# A minibinder against p-hydroxyphenylacetate 3-hydroxylase reductase

The target is the reductase component of p-hydroxyphenylacetate 3-hydroxylase from Actinomycetes.

Target sequence: MAAPAPLDRDPISPPRFRHALGQFASGVTVVTTTTTAGPVGATVSAFCSLSLDPPLVLACLGRDRSMHRALTSAPGFGVSILASDQGVLARDFARPADRFAGVAHSPGRYGPHLDGAIAHLDCAVHEIRDGGDHVIVLGLVDAVAVHAGEPLLYAQGAFLDLPGPDWERAAASAPQEWLLSAPW

Starting binder: MKKLDGFSEEELKKLAKESGYSLKIFKIFVKSFKKIYPNIDKEERKKLFIKFAKNPEKAQLKVIKKVEKNK

The two are predicted to dock like this:
């Protein structure tokens, strides 16, 4: 007979938590805004669509990040969805210091758009909710742009590319009814 | 008759069109702006929102500066 599950479960530690959540692959974004001292940005993988009507997205920002402080005052932000060749950019904006020196970018409605990204969103702040050591920023999307390129992926603690040359043949099998139920 | 954060229905329709929003979405925007900046005086908030909705690129720093002065 199989033994019952042990009663002793280790507490959830940050490494254990990050390891488990890293199995959920995502794209990579940089969230940007303006401040009186210039633009700021932060790499965010905890990003998703939320609603079609109204058009909402959300991003989770660490409370200790300059981006969170900026959004206590700034009413809007930009989102750049990064391309597969932008892993260095993603790493640079994951650091505590915001760095726009030498970074190619263009004006957006609320913050700069990073050049070379595969999509840009302009978002007005809709709501900011508590989420422990992060906040959940809801954005009302008022403009989007999509560009050519492949997405930068994040999984298992690493930046990744889309699978090799045969992925297109495999990817065509998603069920229609699943696609209709997803907000994106 | 009933105003949304000091805006009449006619004002909302005009500003929504000028700003590129549907009236429905524009009303959500007004409500959100009030919710995130509840401590700015109502008449000041209305004036600030109008500037922001029309030209966010130029007006966002003015909003930031006003919010920071009220902290």
């Amino acid at each position: 007979m199989a033994a019952p599950a042990p009663l002793d479960r280790d507490p959830i530690s940050p490494p254990r938590f990050r390891h488990a959540l890293g199995q959920f692959a995502s794209g990579v974004t940089v969230v940007t805004t303006t401040t009186t001292a210039g633009p700021v940005g932060a790499t965010v993988s905890a990003f998703c669509s939320l609603s079609l009507d109204p058009p909402l997205v959300l991003a989770c920002l660490g409370r200790d990040r300059s981006m969170h402080r900026a959004l206590t005052s700034a009413p809007g932000f930009g989102v750049s969805i990064l391309a597969s060749d932008q892993g260095v950019l993603a790493r640079d904006f994951a650091r505590p210091a915001d760095r726009f020196a030498g970074v190619a970018h263009s004006p957006g409605r609320y913050g700069p758009h990073l050049d070379g990204a595969i999509a840009h969103l302009d978002c007005a702040v809709h709501e900011i909710r508590d989420g422990g050591d992060h906040v959940i920023v809801l954005g009302l999307v008022d403009a989007v742009a999509v560009h050519a390129g492949e997405p930068l992926l994040y999984a298992q603690g690493a930046f990744l590319d889309l699978p090799g040359p045969d992925w297109e043949r495999a990817a065509a099998s998603a069920p229609q009814e699943w696609l209709l139920s997803a907000p994106w | 008759m009933k105003k949304l954060d000091g805006f009449s229905e006619e004002e909302l329709k005009k500003l929504a069109k000028e700003s590129g929003y549907s009236l429905k979405i524009f009303k959500i925007f007004v409500k959100s702006f009030k919710k995130i900046y509840p401590n700015i005086d109502k008449e000041e908030r209305k004036k600030l929102f109008i500037k922001f909705a029309k030209n966010p690129e130029k007006a966002q720093l003015k909003v930031i500066k006003k919010v920071e002065k009220n902290k």

All structures here are computed, and each outcome is inferred from how a prediction model rates the interface, not from measurement.

## Binder helix 2 and the loop contacts

The first design, p.Tyr21Ile/p.Ser32Gly, comes out far behind the starting binder in the prediction. Binder Tyr21, in a loop, hydrogen-bonds to target Asp142, and Ser32, in helix 2, to target His126. Both hydroxyls disappear, and glycine may also loosen the helix. The variant cannot be placed reliably, and the starting binder remains the working design.

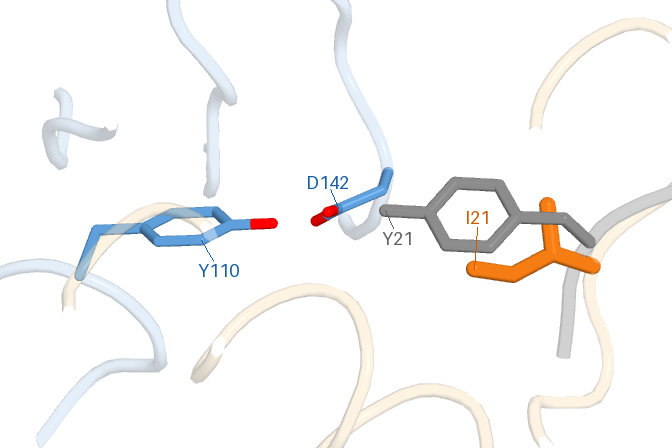
Binder p.Tyr21Ile laid onto the earlier pose near target Tyr110 and Asp142, with the old side chain gray, the new one orange and target residues blue. Here and below, any dashes link polar atoms that lie close in one sampled model; a bond that most other predictions lack is treated as absent in the text.

With p.Tyr21Phe/p.Phe29Asn, the modelled interaction gets weaker. Binder Phe21 still lies against target Asp142 but cannot hydrogen-bond to it. In helix 2, the smaller Asn29 keeps phenylalanine's contact with target Leu140 but not with Ala124. Either loss could matter, and neither substitution is kept.

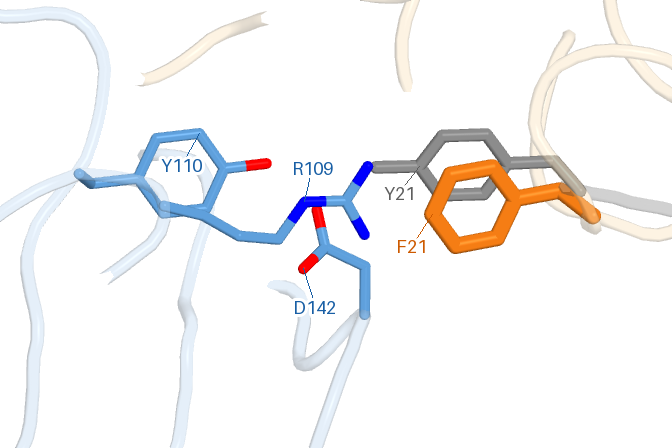
Binder p.Tyr21Phe beside target Arg109, Tyr110 and Asp142.

The pair p.Ile28Val/p.Lys71Tyr is far inferior by the score. In the working design, Ile28 of helix 2 rests on target Pro54, and the terminal Lys71 hydrogen-bonds to target Thr72 and Ser73. Valine shortens the reach and tyrosine removes a flexible amine, but the variant's position is too uncertain to show which matters.

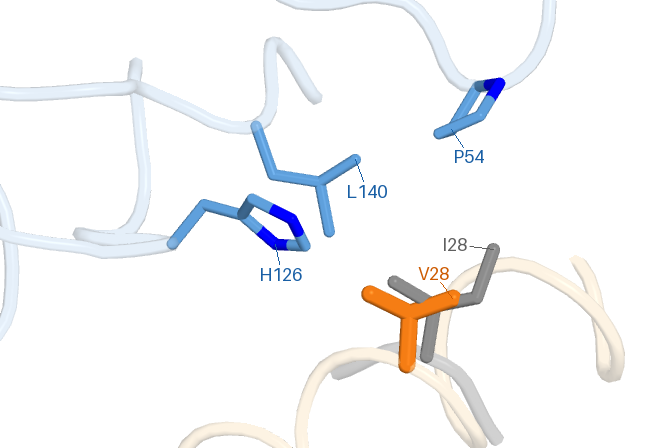
Binder p.Ile28Val laid onto the earlier pose near target Pro54, His126 and Leu140.

The design p.Ala53Glu/p.Lys71Asp is predicted to destabilize the complex greatly. Binder Glu53, in helix 3, forms a salt bridge with target Arg109 where alanine had no lasting contact. Binder Asp71, however, loses the bonds to target Thr72 and Ser73, and binder Tyr37 releases the Ser73 backbone. These residues end a target helix, where exposed carbonyls probably suit a positive charge better than a negative one.

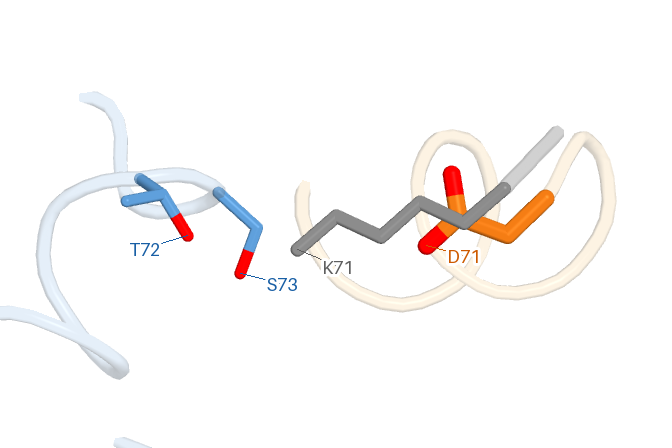
Binder p.Lys71Asp beside target Thr72 and Ser73.

Next, p.Ile36Trp/p.Glu57Gln falls far behind in the prediction, with no dependable binding geometry. Binder Ile36, in helix 2, sits against target Val125, where an indole may be too bulky. Glu57, in helix 4, bonds to target Arg109 through their backbones, which glutamine could also do, although the complementary charge is lost.

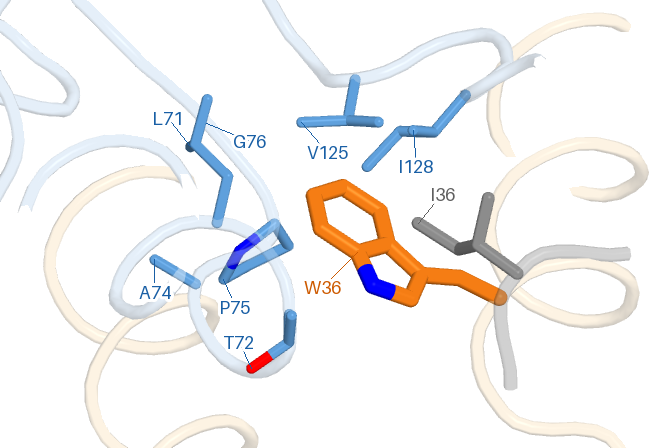
Binder p.Ile36Trp laid onto the earlier pose near target Leu71, Ala74, Pro75 and Val125.

The modelled interaction gets much weaker with p.Ser32His/p.Tyr37Phe. Histidine may crowd target His126, the partner of the small binder Ser32. In the loop after helix 2, binder Tyr37 covers target Pro75 and bonds to the Ser73 backbone, and phenylalanine lacks the hydroxyl for that bond. The variant's placement is unresolved, so both explanations are tentative.

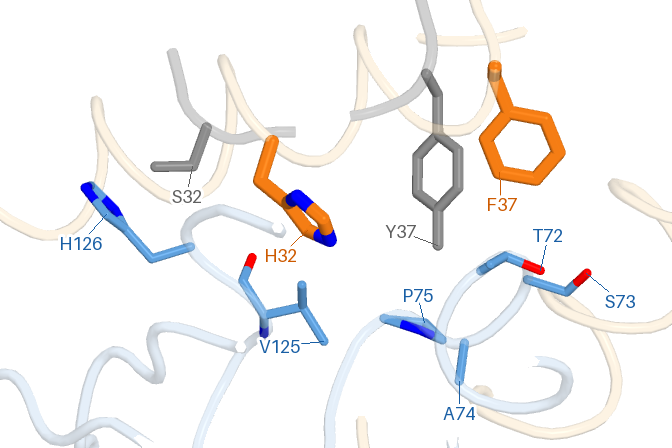
Binder p.Ser32His/p.Tyr37Phe with target Ser73, Pro75, Val125 and His126.

## Binder helix 4 and the surface around target Pro75

The combination p.Ile36Arg/p.Val63Ile comes out ahead in the prediction and becomes the working design. Binder Arg36 keeps the contact with target Val125 and adds hydrogen bonds to the backbone of target Leu71 and Ala74. In helix 4, Ile63 meets target Pro75 as valine did, with more nonpolar surface to offer. Binder Ile25 leaves target Leu140, and binder Gln60 releases target Thr33. Either substitution could supply the net gain.

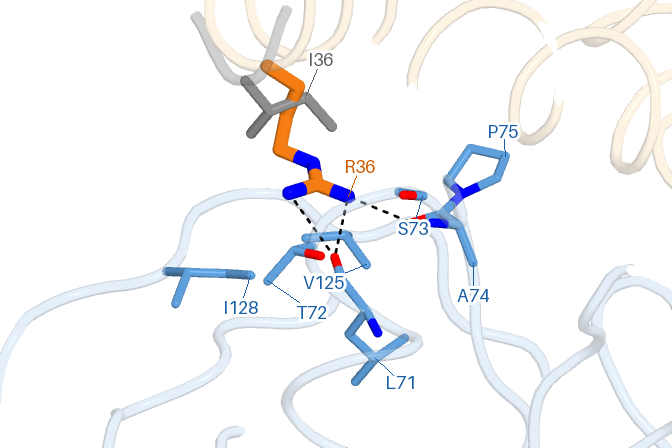
Binder p.Ile36Arg among target Leu71, Ala74, Pro75 and Val125.

Against this new working design, p.Arg36Gln/p.Ile64Met is far inferior by the score. Binder Gln36 keeps the bond to the target Ala74 backbone but loses that to Leu71. Met64, in helix 4, retains isoleucine's contacts with target Ser73 and Ala74 and extends to Thr35, while binder Gln60 gains hydrogen bonds. The contacts do not readily explain so large a drop.

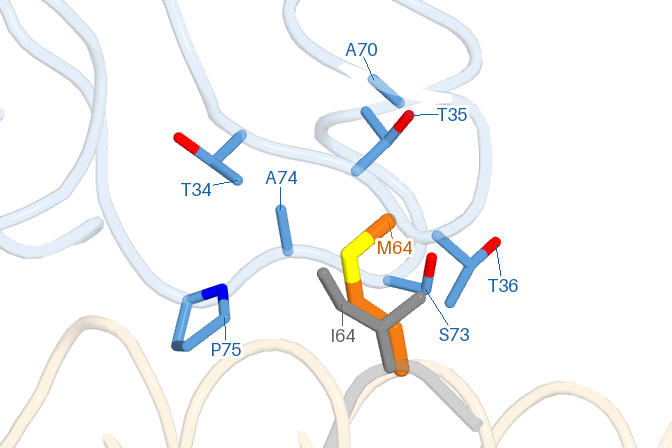
Binder p.Ile64Met near target Thr35, Ser73 and Ala74.

Within helix 4, p.Pro56Ile/p.Leu61Met is predicted to destabilize the complex severely. Binder Pro56 nestles against target Arg109 and Tyr110, whereas Ile56 holds neither. Binder position 61 shifts from target Thr34 to Thr35 and Thr36. New backbone bonds to target Arg109 and Thr72 do not compensate, perhaps because proline's rigid ring both fits the surface and shapes the start of the helix.

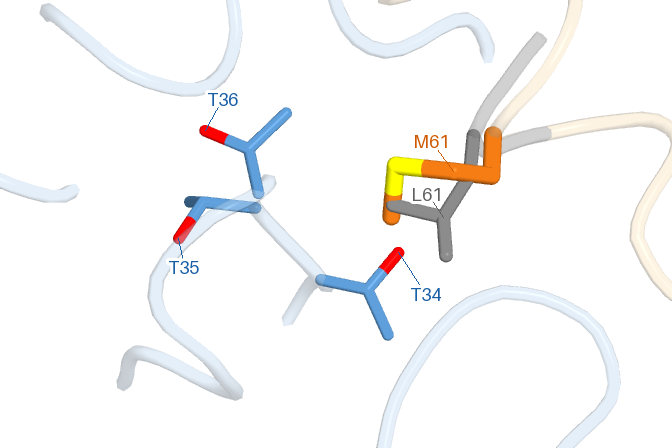
Binder p.Leu61Met beside target Thr34, Thr35 and Thr36.

The design p.Ser32Leu/p.Tyr37Thr trails far behind in the prediction. Binder Leu32 touches target His126 and Leu140 but gives up serine's hydrogen bond. The short Thr37 reaches neither target Ser73 nor Pro75, and binder Tyr21 loses its bond to target Asp142. Added nonpolar contact seems a poor trade for these anchors.

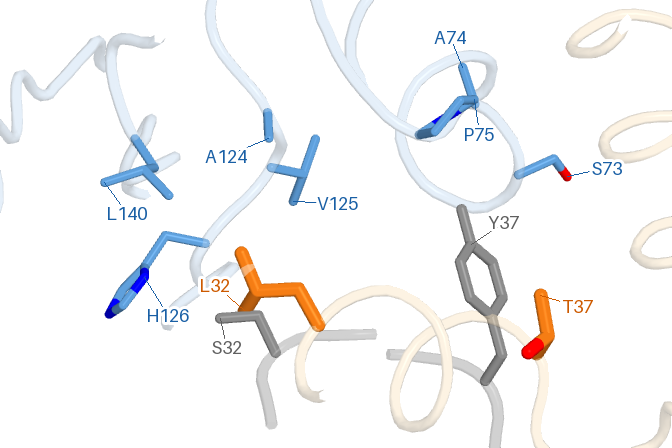
Binder p.Ser32Leu/p.Tyr37Thr with target Ser73, Pro75, His126 and Leu140.

With p.Ile63Lys/p.Ile64Leu, the modelled interaction gets far weaker and no trustworthy arrangement emerges. The two binder isoleucines cover target Pro75, Ser73 and Ala74. Lysine may bring an unpaired charge against the proline ring, while leucine changes the shape of the neighbouring contact.

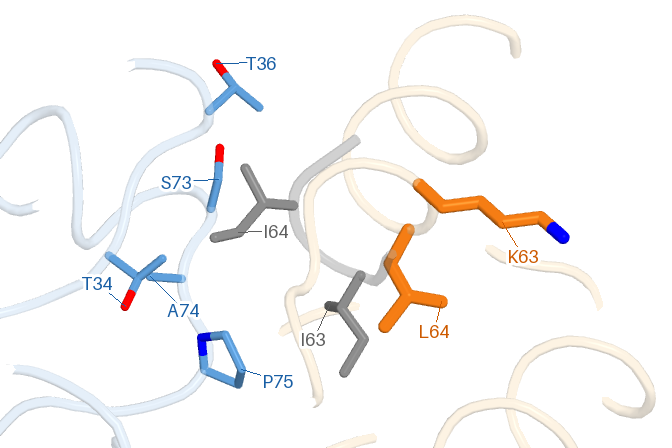
Binder p.Ile63Lys/p.Ile64Leu laid onto the earlier pose near target Ser73, Ala74 and Pro75.

The pair p.Lys24Tyr/p.Gln60Tyr is greatly inferior by the score. In helix 2, binder Lys24 forms a salt bridge with target Asp53, which Tyr24 only grazes. In helix 4, Tyr60 preserves glutamine's contacts with target Pro75, Gly76 and Tyr110, bonds to Thr33 and spreads over Thr34 and Ala74. The lost charge pair may outweigh this broader footprint, or the ring may fit poorly.

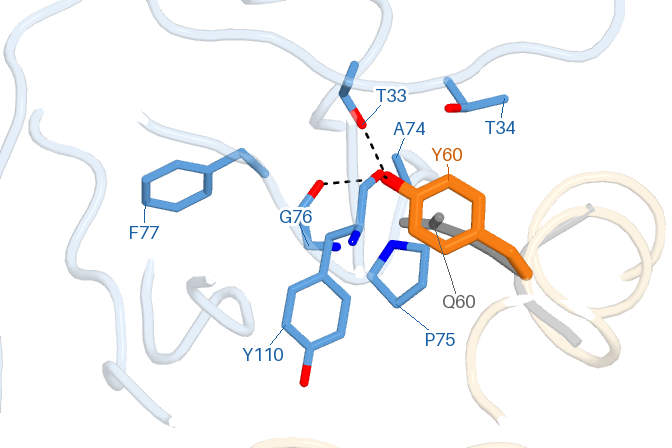
Binder p.Gln60Tyr among target Thr33, Pro75, Gly76 and Tyr110.

## The target's strands and its Arg109 loop

The design p.Phe29His/p.Arg36Ile is predicted to stabilize the complex and takes over as the working design, with Ile63 retained. Binder His29 gives up target Ala124, stays against Leu140 and gains a hydrogen bond to Asp142. A polar ring plausibly suits this boundary between a nonpolar patch and a carboxylate, a bond that Asn29 did not make. The restored Ile36 keeps target Val125 but drops arginine's backbone bonds, which therefore appear dispensable here. Binder Ile28 also reaches target Leu140. The two substitutions cannot be credited separately.

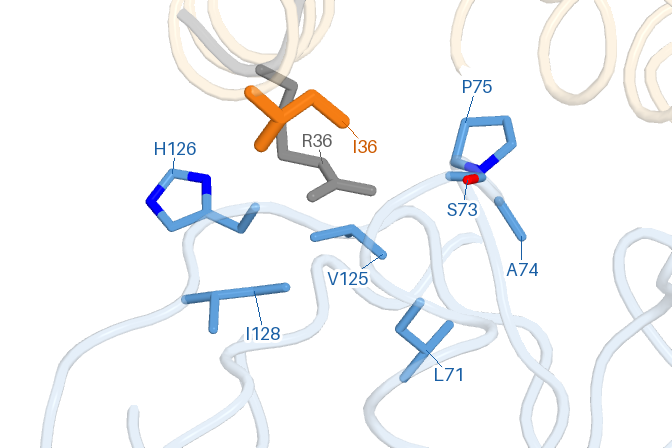
Binder p.Arg36Ile near target Leu71, Ala74 and Val125.

The prediction puts p.Ala53Ile/p.Glu57Gln about level with the working design, which stays in place. Binder Ala53 and Glu57 now only skim the target's Arg109 loop. Ile53 bonds to Arg109 through its own backbone, and Gln57 lies against Arg109 and bonds to the target Gly108 backbone, while binder Gln60 loses a regained bond to target Thr33. This tolerance points toward Trp36 as the earlier liability, although the background differs.

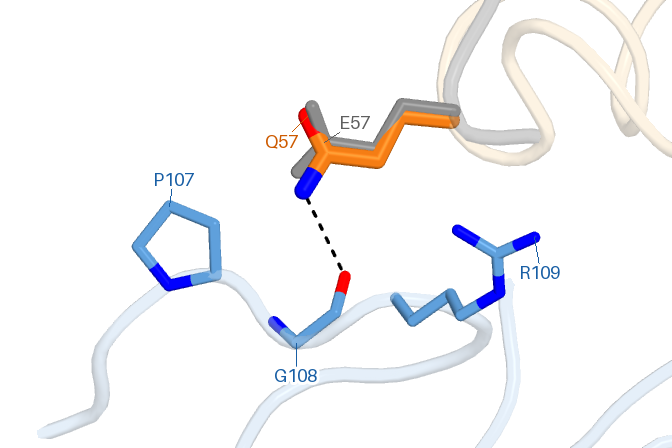
Binder p.Glu57Gln beside target Pro107, Gly108 and Arg109.

With p.Phe52Val/p.Lys65His, the modelled interaction gets much weaker. Binder Phe52, in helix 3, spans target Pro75 and Tyr110, and valine is probably too small to do so. Lys65, in helix 4, rests on target Thr36, a contact that histidine may also disturb. The variant cannot be positioned with any certainty.

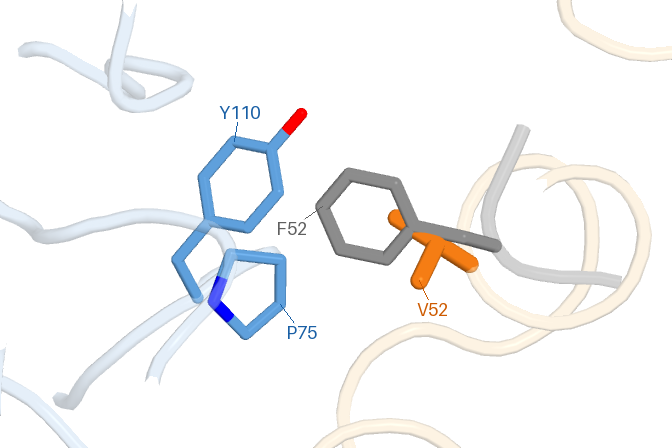
Binder p.Phe52Val beside target Pro75 and Tyr110.

The design p.Ile28Tyr/p.Ile36Arg comes out far behind in the prediction. Binder Tyr28 keeps target Pro54 but loses Leu140, while Arg36 recovers its bonds to the backbone of target Leu71 and Ala74. Since arginine featured in an earlier gain, the tyrosine is the likelier cause, although losing Ile36 may also matter.

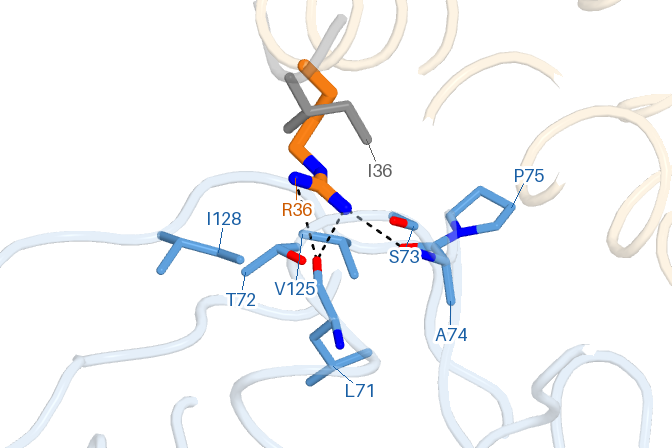
Binder p.Ile36Arg near target Leu71, Ala74 and Val125.

## The interface as a whole

The best design overall differs from the start by p.Phe29His/p.Val63Ile. It is far superior by the score, and its interface is predicted with confidence.

Final binder: MKKLDGFSEEELKKLAKESGYSLKIFKIHVKSFKKIYPNIDKEERKKLFIKFAKNPEKAQLKIIKKVEKNK

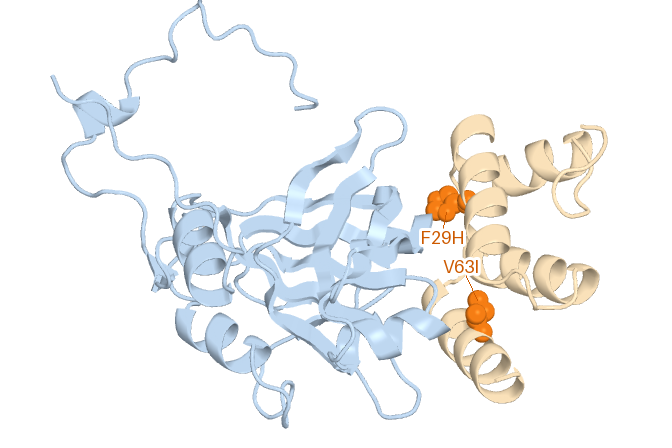
The final complex, with the target pale blue, the binder pale orange and the side chains of p.Phe29His/p.Val63Ile as orange spheres.

The predictions favor nonpolar cover for target Pro75 and its surroundings, supplied by binder Tyr37, Phe52, Pro56, Ile63 and Ile64. They also favor isoleucines at binder positions 25, 28 and 36 against the surface formed by target Pro54, Leu140 and Val125, with arginine an alternative at 36 in some backgrounds.

Around these patches, the favored binder keeps specific polar partners: Tyr21 and His29 for target Asp142, Lys24 for Asp53, a small Ser32 for His126, Gln60 for Thr33 and the Tyr110 backbone, and Tyr37 and Lys71 for the helix end at Thr72 and Ser73. Binder positions 53 and 57 seem more permissive.

Because substitutions came in pairs, single-residue lessons remain inferences. The predictions disfavor designs that remove the anchoring hydroxyls or lysines, shrink Phe52, put large aromatics at 28 or 36, or place a charge at 63. Extra contacts rarely help when an established one is given up to obtain them.